Target, a putative pterin-4-alpha-carbinolamine dehydratase from Mycobacterium leprae: MTVLTDEQVDAALLDLNDWKHTDGALCRSIKFPTFLAGIDAVCRVAEHAETKDHHPDIDIRYRTVTFILVTHYADGITKKDITMARDIDRLIGD

Starting antibody Fv, with heavy and light chains each numbered sequentially: VH: QITLKESGPTLVKPTQTLTLTCTFSGFSLATDVVIISWIRQPPGKALEWLALIFPRGSKYNNPSLKSRLTVTKDTSKNQVVLTMTNMDPVDTATYYCAREDVTLGLEYWGQGTLVTVSS VL: DIQMTQSPSSLSTSVGDRVTITCRASQGIKNGLAWYQQKPGKAPKLLIYEASSLYSGVASRFSGSGSGTDFTFTISSLQPEDVATYFCQQINYYPQTFGQGTKLEIK

Backbone model:
């Protein structure tokens, strides 16, 4: 498991929606049209994350959901984080 | 061996409702986390994505077909069902079900079933 | 909806030739593009995902490239068994959409 350099993370962000490299993690916030739409999106992401055994931190503030990705045991961002961010973008479908 | 198989009528009259069933082998809707999609292909024309159903039952229907589509799943029978109302001759196509992967796209396809809509 | 336009619509070439098919999206889809092979009377088969990644079990003569709106699918040396229709699909945005296909034949 290889921690990506800042340059590698920045390059990977070009292929992602609205993800930011912040405080050593990948972060994306989405405001959904309804609270239940956000919860439904979280459920789709959660089931997918379980199949990959790689899970985002998820923060829910009413209709705004924030996904946070980092590989904790590697203490950095890895390819697993980049791949999961891309998967989340597709599960959201926006 | 993962397989998907479409079943249902091959001839439908205009205005009737089409019901197609996709039956799975080699994986289980009860235990596996999978996305199932429906796609159609009119003879000699492009593929059109119709709808999908997520593991927990949330759905997305192609807006171009509005409320004509209903997708449901029956976990106990290992099946997903597509219902399409108010059929018209332009809906004549081969209908496929497929297992979708978030990264790969449509990874596993059924063999397809041709549905003809005519009087 | 994102329109996917393939070129050419049909192609006839010789065994051993290099084949190039293009796919253009009406707006940016990043690398969310898949390529499929469909033989007459059969369901499509996935060949390339994420614009350039080879699906498991697919021959190495198949490849893909591109990002954003312009994508290319290549067969480095055409084999007789490659006679089929090929099409692209964008998978980043709902509804997912397909190119109209390119029919590949041998002279």

All structures and shifts in binding here are computed predictions, and none has been measured.

## Mutant 1

Q: Heavy Pro55, in CDR-H2, rests against Glu47 on a target helix. What does Pro55Trp do?

A: It is predicted to diminish binding, so the starting design remains the baseline. Tryptophan reaches target Arg44, Glu47 and Leu91, but the pose shifts and contacts with target Arg90 are lost. The ring is probably too bulky.

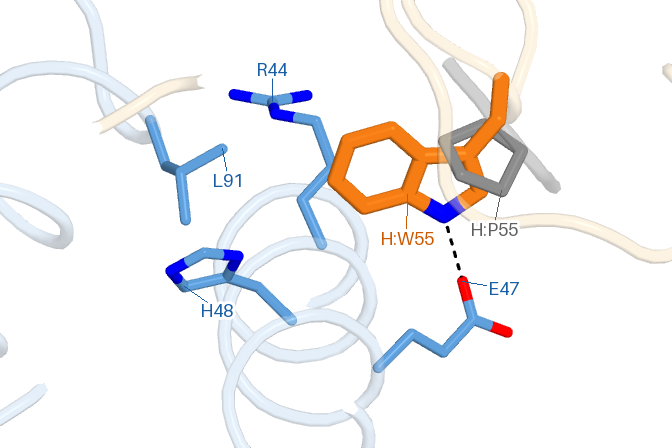
Heavy Pro55Trp, old side chain gray and new orange, with target Arg44, Glu47, His48 and Leu91 in blue. Only one of the repeated predictions is pictured each time, with dashes for its possible hydrogen bonds; some don't hold up in repeat predictions, and the text doesn't count them.

## Mutant 2

Q: Light Tyr93, in CDR-L3, lies against target Asp94. How does Tyr93Lys fare?

A: Predicted affinity holds level, and the baseline stays. Lysine hydrogen-bonds to that aspartate's backbone, while gains and losses elsewhere may cancel.

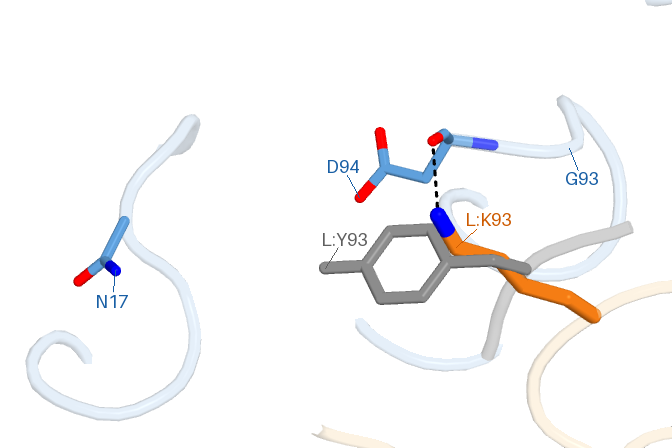
Light Tyr93Lys with target Asn17, Gly93 and Asp94.

## Mutant 3

Q: Heavy Arg56, in CDR-H2, meets target Glu47 through packing and a backbone hydrogen bond. What follows from Arg56Leu?

A: The change is predicted to boost binding and is kept. Leucine preserves both contacts, and heavy Ser58 and Lys59 gain hydrogen bonds to target Arg44. Removing a positive charge may let the loop approach that arginine.

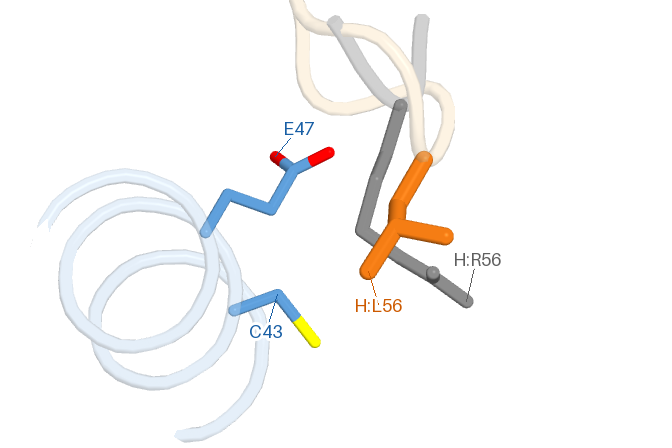
Heavy Arg56Leu with target Cys43 and Glu47.

## Mutant 4

Q: Heavy Tyr60, in CDR-H2, only grazes target Arg44. What about Tyr60Glu?

A: Predicted affinity rises slightly, and the change joins the baseline. Glutamate packs against target Arg44 and forms a salt bridge with it, the likely source of the gain.

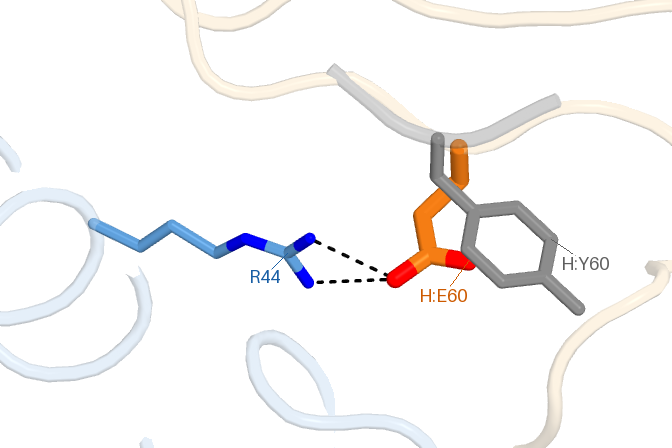
Heavy Tyr60Glu with target Arg44.

## Mutant 5

Q: Heavy Pro55 touches target Glu47, heavy Val102 (CDR-H3) nestles among target His48, Asp87, Arg90 and Leu91, and light Gly32 (CDR-L1) brushes target Arg90. What do heavy Pro55Asn, heavy Val102Lys and light Gly32Phe do together?

A: They are predicted to destabilize the complex greatly and are dropped. Asparagine gains a backbone bond to target Glu47 and phenylalanine meets target Arg86 and Arg90, but lysine loses target His48 and Asp87. Its charge may suit valine's niche poorly, though no change is isolated.

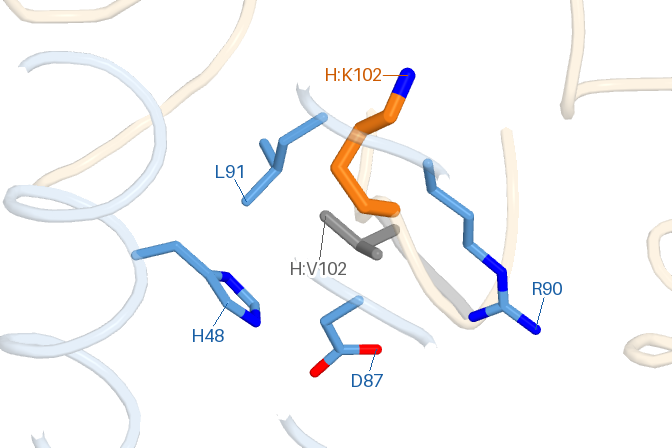
Heavy Val102Lys with target His48, Asp87, Arg90 and Leu91.

## Mutant 6

Q: Heavy Phe54 (CDR-H2) leans on target Arg44 and Leu91, heavy Pro55 touches target Glu47, and heavy Thr103 (CDR-H3) hydrogen-bonds to target Arg86. How do Phe54Asp, Pro55Tyr and Thr103Gln fare?

A: Predicted affinity falls steeply, so the baseline stands. No reliable pose emerges, leaving lost aromatic packing and crowding as guesses at the cause.

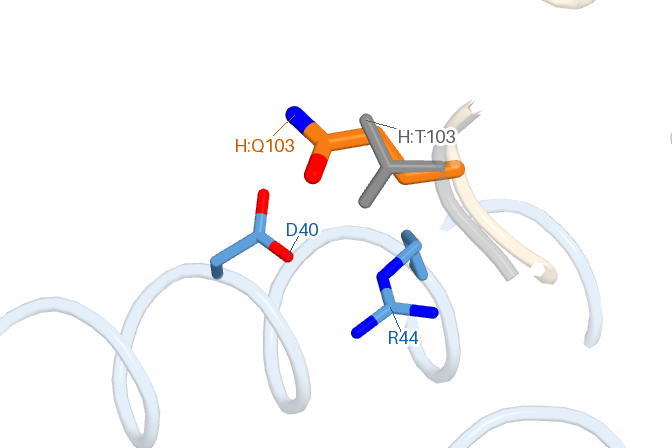
Heavy Thr103Gln with target Asp40 and Arg44, the old binder overlaid on the new pose.

## Mutant 7

Q: Heavy Val33, in CDR-H1, sits against target Glu47 and Thr51. What does Val33Asn do?

A: It is predicted to be harmless, without a gain worth keeping. A hydrogen bond to target Thr51 replaces the packing, perhaps an even trade.

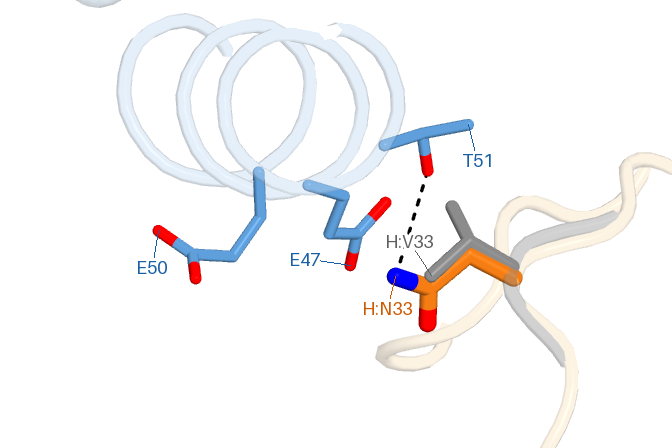
Heavy Val33Asn with target Glu47, Glu50 and Thr51.

## Mutant 8

Q: Heavy Ser58 (CDR-H2) hydrogen-bonds to target Asp40 and Arg44, heavy Val102 fills its niche by target His48, and heavy Thr103 bonds to target Arg86. What comes of Ser58Ile, Val102Asn and Thr103Tyr?

A: The trio is predicted to be very harmful and is discarded. The pose is too uncertain to read, but losing serine's hydroxyl or valine's nonpolar surface could contribute.

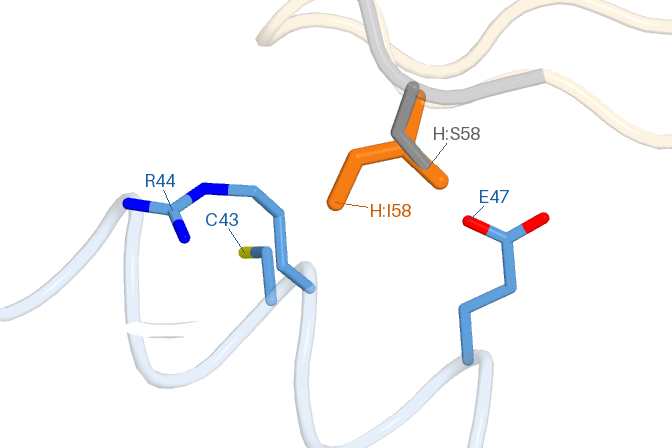
Heavy Ser58Ile with target Cys43, Arg44 and Glu47, the old binder overlaid on the new pose.

## Mutant 9

Q: Light Tyr94, in CDR-L3, hydrogen-bonds to the target backbone at Arg90, Leu91 and Gly93, and lies along target Leu91 to Gly93. What about Tyr94Leu?

A: It is predicted to diminish binding sharply, so tyrosine stays. Leucine retains only packing with target Gly93, suggesting that the ring's reach and its hydroxyl matter.

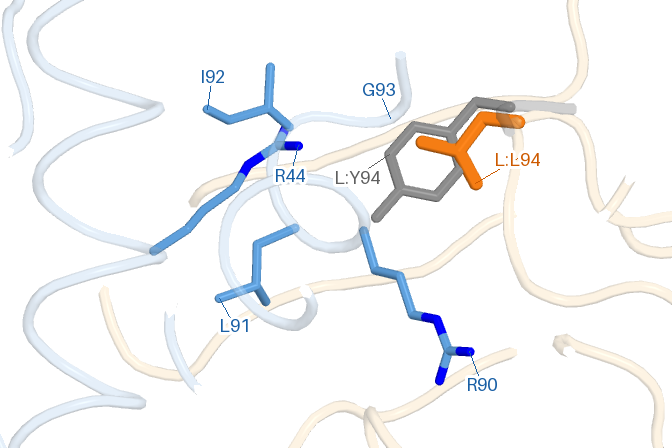
Light Tyr94Leu with target Arg90, Leu91, Ile92 and Gly93.

## Mutant 10

Q: Heavy Glu60 pairs with target Arg44, light Asn92 (CDR-L3) hydrogen-bonds to target Arg90, and light Tyr94 holds the nearby target backbone. What do heavy Glu60Lys, light Asn92Leu and light Tyr94Asp do?

A: Predicted affinity falls far below the baseline, and none is kept. There is no dependable pose. Losing the tyrosine may suffice, as in mutant 9, and lysine could also repel target Arg44.

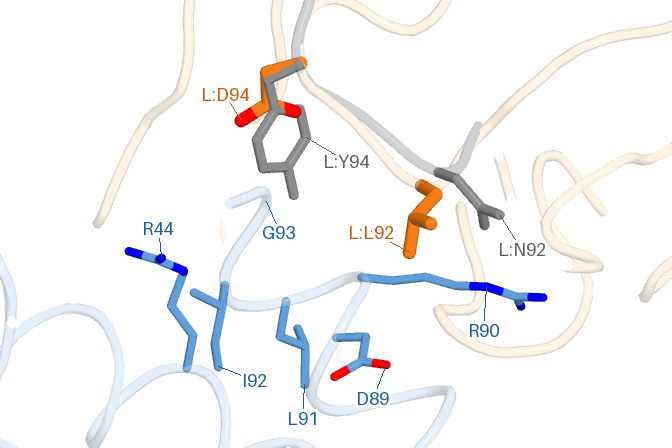
Light Tyr94Asp and Asn92Leu with target Arg44, Arg90, Leu91 and Gly93.

## Mutant 11

Q: Heavy Thr103 hydrogen-bonds to target Arg86. How does Thr103Leu fare?

A: Predicted binding hardly moves, and threonine stays. Leucine only skims target Arg86 and Arg90, so the bond seems dispensable.

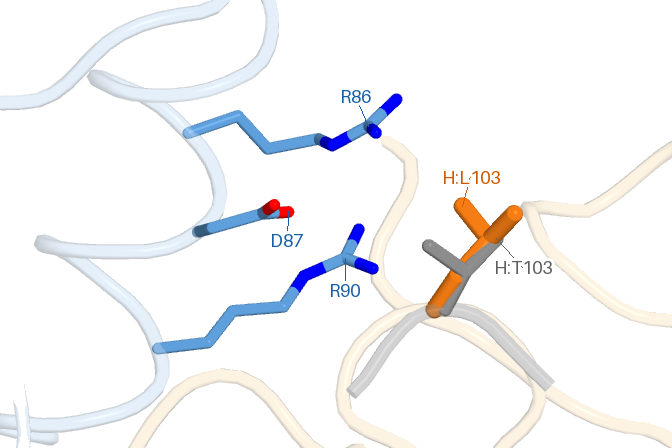
Heavy Thr103Leu with target Arg86, Asp87 and Arg90.

## Mutant 12

Q: Heavy Val33 touches target Glu47 and Thr51, light Lys30 (CDR-L1) meets target Asp15, Leu16 and Asn17, and light Asn92 bonds to target Arg90. What follows from heavy Val33Gly, light Lys30Arg and light Asn92Gln?

A: The set is predicted to be neutral and is not adopted. Arginine gains salt bridges to target Asp18 and Asp89, possibly offsetting the packing glycine gives up. Glutamine keeps asparagine's bond.

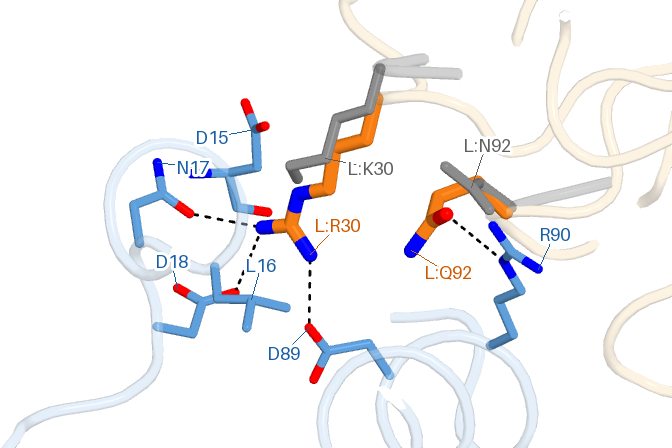
Light Lys30Arg and Asn92Gln with target Asp15, Asp18, Asp89 and Arg90.

## Mutant 13

Q: Heavy Lys59, in CDR-H2, hydrogen-bonds through its backbone to target Arg44. What does Lys59Gln do?

A: Predicted affinity is about the same, so lysine remains. The bond survives, presumably because it needs no particular side chain.

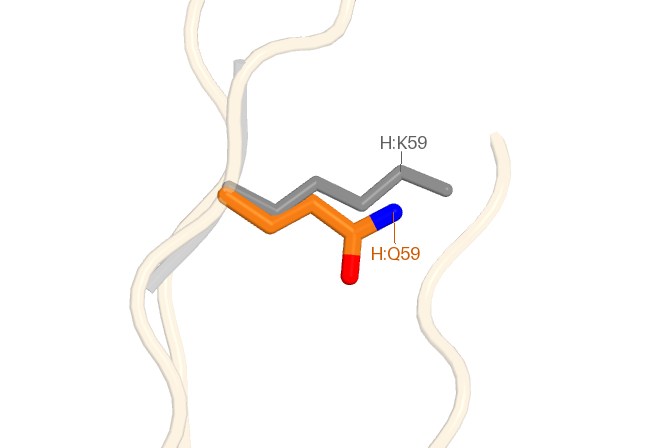
Heavy Lys59Gln, with no target residue near enough to draw.

## Mutant 14

Q: Heavy Val33 and Pro55 both touch target Glu47, the valine also meeting target Thr51, while light Ile91 (CDR-L3) rests on target Arg90. How do heavy Val33Pro, heavy Pro55Ser and light Ile91Tyr fare?

A: They are predicted to stabilize the complex, and all enter the baseline. Proline keeps valine's packing, serine's backbone bonds to target Glu47, and tyrosine scarcely reaches target Arg90. Heavy Asp101 gains a salt bridge to target Lys52. Serine's backbone NH, which proline lacks, may help, but the credit cannot be divided.

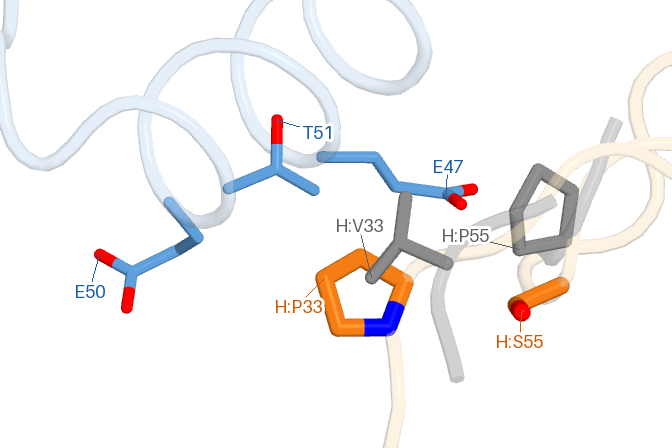
Heavy Val33Pro and Pro55Ser with target Glu47, Glu50 and Thr51.

## Mutant 15

Q: Heavy Pro33 touches target Glu47 and Thr51, heavy Ser55 bonds to target Glu47, and light Asn92 to target Arg90. What about heavy Pro33Gly, heavy Ser55Leu and light Asn92Gln?

A: They are predicted to be harmless but no help, so the baseline holds. Leucine and glutamine keep those bonds and add packing, perhaps compensating for glycine's faint contact.

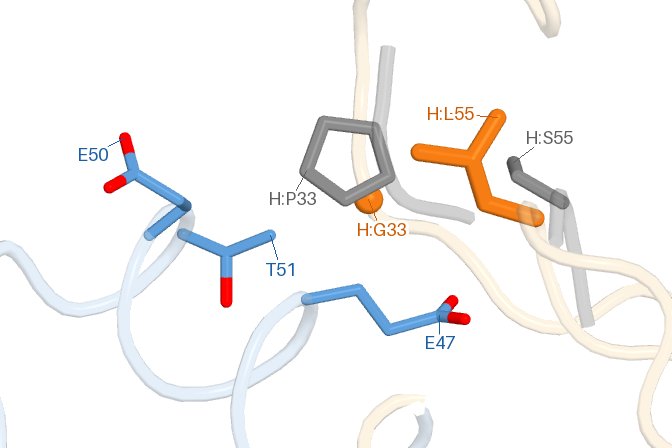
Heavy Pro33Gly and Ser55Leu with target Glu47, Glu50 and Thr51.

## Mutant 16

Q: Light Lys30 bonds to target Asp15 and Asn17, light Asn92 bonds to target Arg90, and light Tyr93 touches target Asp94. What do Lys30Gln, Asn92Gln and Tyr93Lys do?

A: Predicted binding stays level, and none is carried forward. Light Gln30 trades target Asn17 for Arg86 while the other partners remain, which may explain the tie.

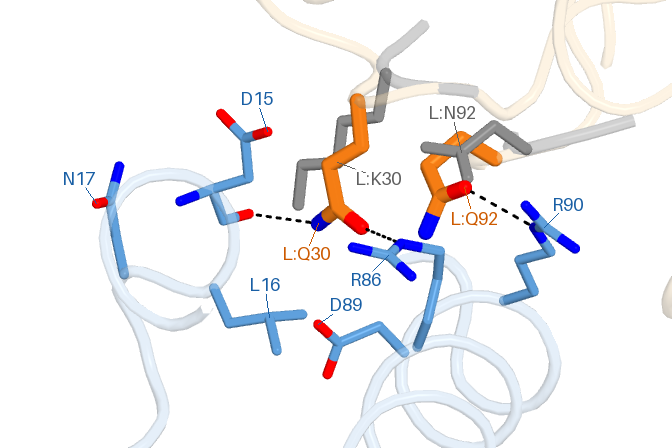
Light Lys30Gln and Asn92Gln with target Asp15, Asn17, Arg86 and Arg90.

## Mutant 17

Q: Light Lys30 and Tyr93 have those same contacts, and light Asn31 (CDR-L1) hydrogen-bonds to target Arg90. What comes of Lys30Arg, Asn31Ile and Tyr93Lys?

A: Predicted affinity rises, and all three are kept. Arginine holds target Asp15, isoleucine packs against target Arg86, and lysine finds no lasting partner. Isoleucine's packing is a plausible cause, since the other changes appear in neutral mutants, but it is never tested alone.

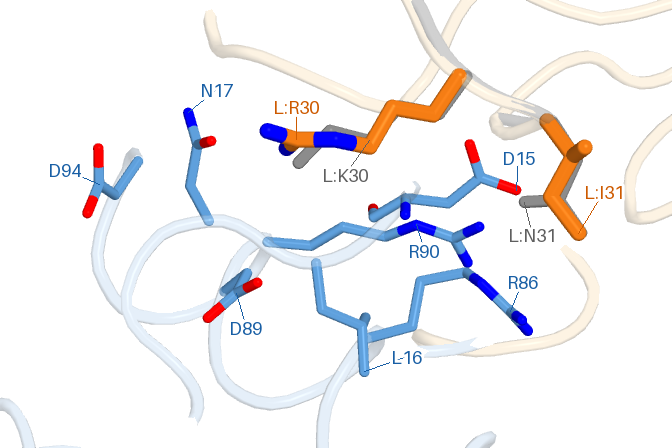
Light Lys30Arg and Asn31Ile with target Asp15, Arg86 and Arg90.

## Mutant 18

Q: Heavy Asp101 (CDR-H3) pairs with target Lys52, heavy Val102 occupies its niche by target His48, and light Gly32 brushes target Arg90. How do heavy Asp101Glu, heavy Val102Tyr and light Gly32Gln fare?

A: They are predicted to destabilize the complex severely and are dropped. Glutamate keeps the pairing and glutamine reaches target Arg86 and Arg90, but tyrosine loses target Asp87, and light Glu50 loses its salt bridge to target Arg90. Crowding is possible, with no single change clearly responsible.

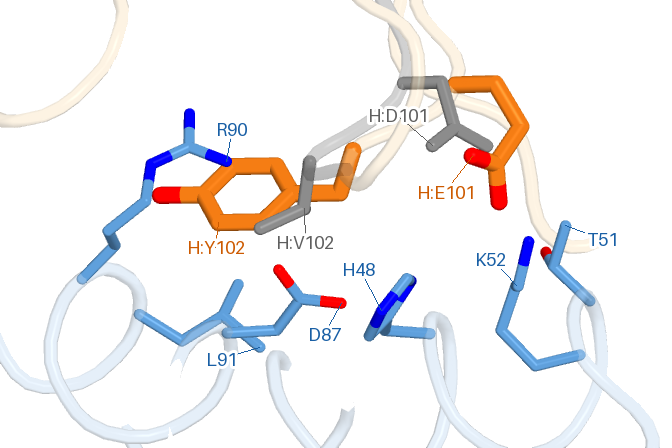
Heavy Val102Tyr and Asp101Glu with target His48, Lys52, Asp87 and Arg90.

## Mutant 19

Q: Heavy Thr103 now hydrogen-bonds to target Asp87. What does Thr103Ser do?

A: Predicted affinity is little changed, and the baseline stands. Serine makes the same bond, so threonine's methyl group seems unimportant.

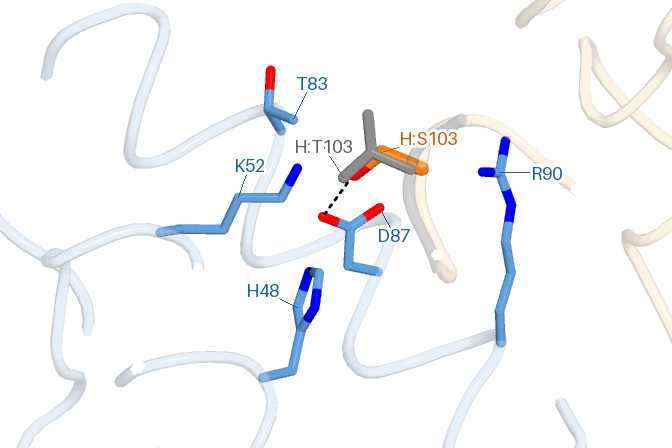
Heavy Thr103Ser with target His48, Asp87 and Arg90.

## What the predictions favor

The best design is mutant 17: VH: QITLKESGPTLVKPTQTLTLTCTFSGFSLATDPVIISWIRQPPGKALEWLALIFSLGSKENNPSLKSRLTVTKDTSKNQVVLTMTNMDPVDTATYYCAREDVTLGLEYWGQGTLVTVSS VL: DIQMTQSPSSLSTSVGDRVTITCRASQGIRIGLAWYQQKPGKAPKLLIYEASSLYSGVASRFSGSGSGTDFTFTISSLQPEDVATYFCQQYNKYPQTFGQGTKLEIK

It carries heavy Val33Pro, Pro55Ser, Arg56Leu and Tyr60Glu with light Lys30Arg, Asn31Ile, Ile91Tyr and Tyr93Lys, and is predicted to bind far better than the start.

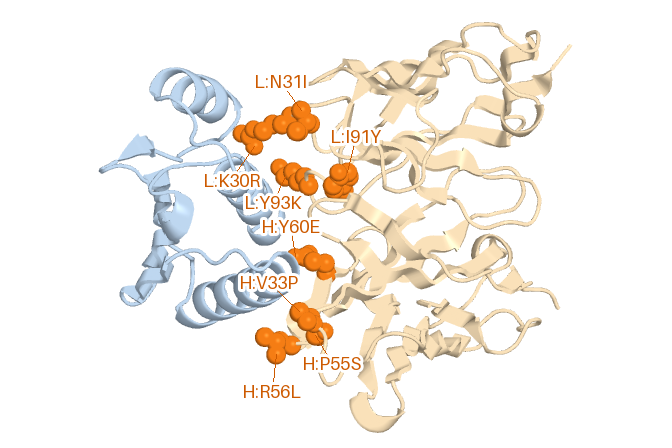
The final complex, target pale blue and binder pale orange, with side chains that differ from the start as orange spheres.

Along the target helix bearing Arg44 and Glu47, the predictions favor leucine over arginine at heavy 56 and, slightly, an acid at heavy 60, alongside aromatic heavy Phe54 and small, polar heavy Ser58. Around target Arg86 to Leu91, the favored design has compact, nonpolar heavy Val102, nonpolar light Ile31 and acidic light Glu50. Tyrosine is strongly preferred to leucine at light 94, although it is not among the final model's main contacts. Heavy 33, 59 and 103 and light 30 and 93 tolerate variety.

The predictions argue against tryptophan at heavy 55. Less certainly, because these changes come only in groups, they also disfavor lysine at heavy 60, bulk at light 32, and polar or large replacements for heavy Val102.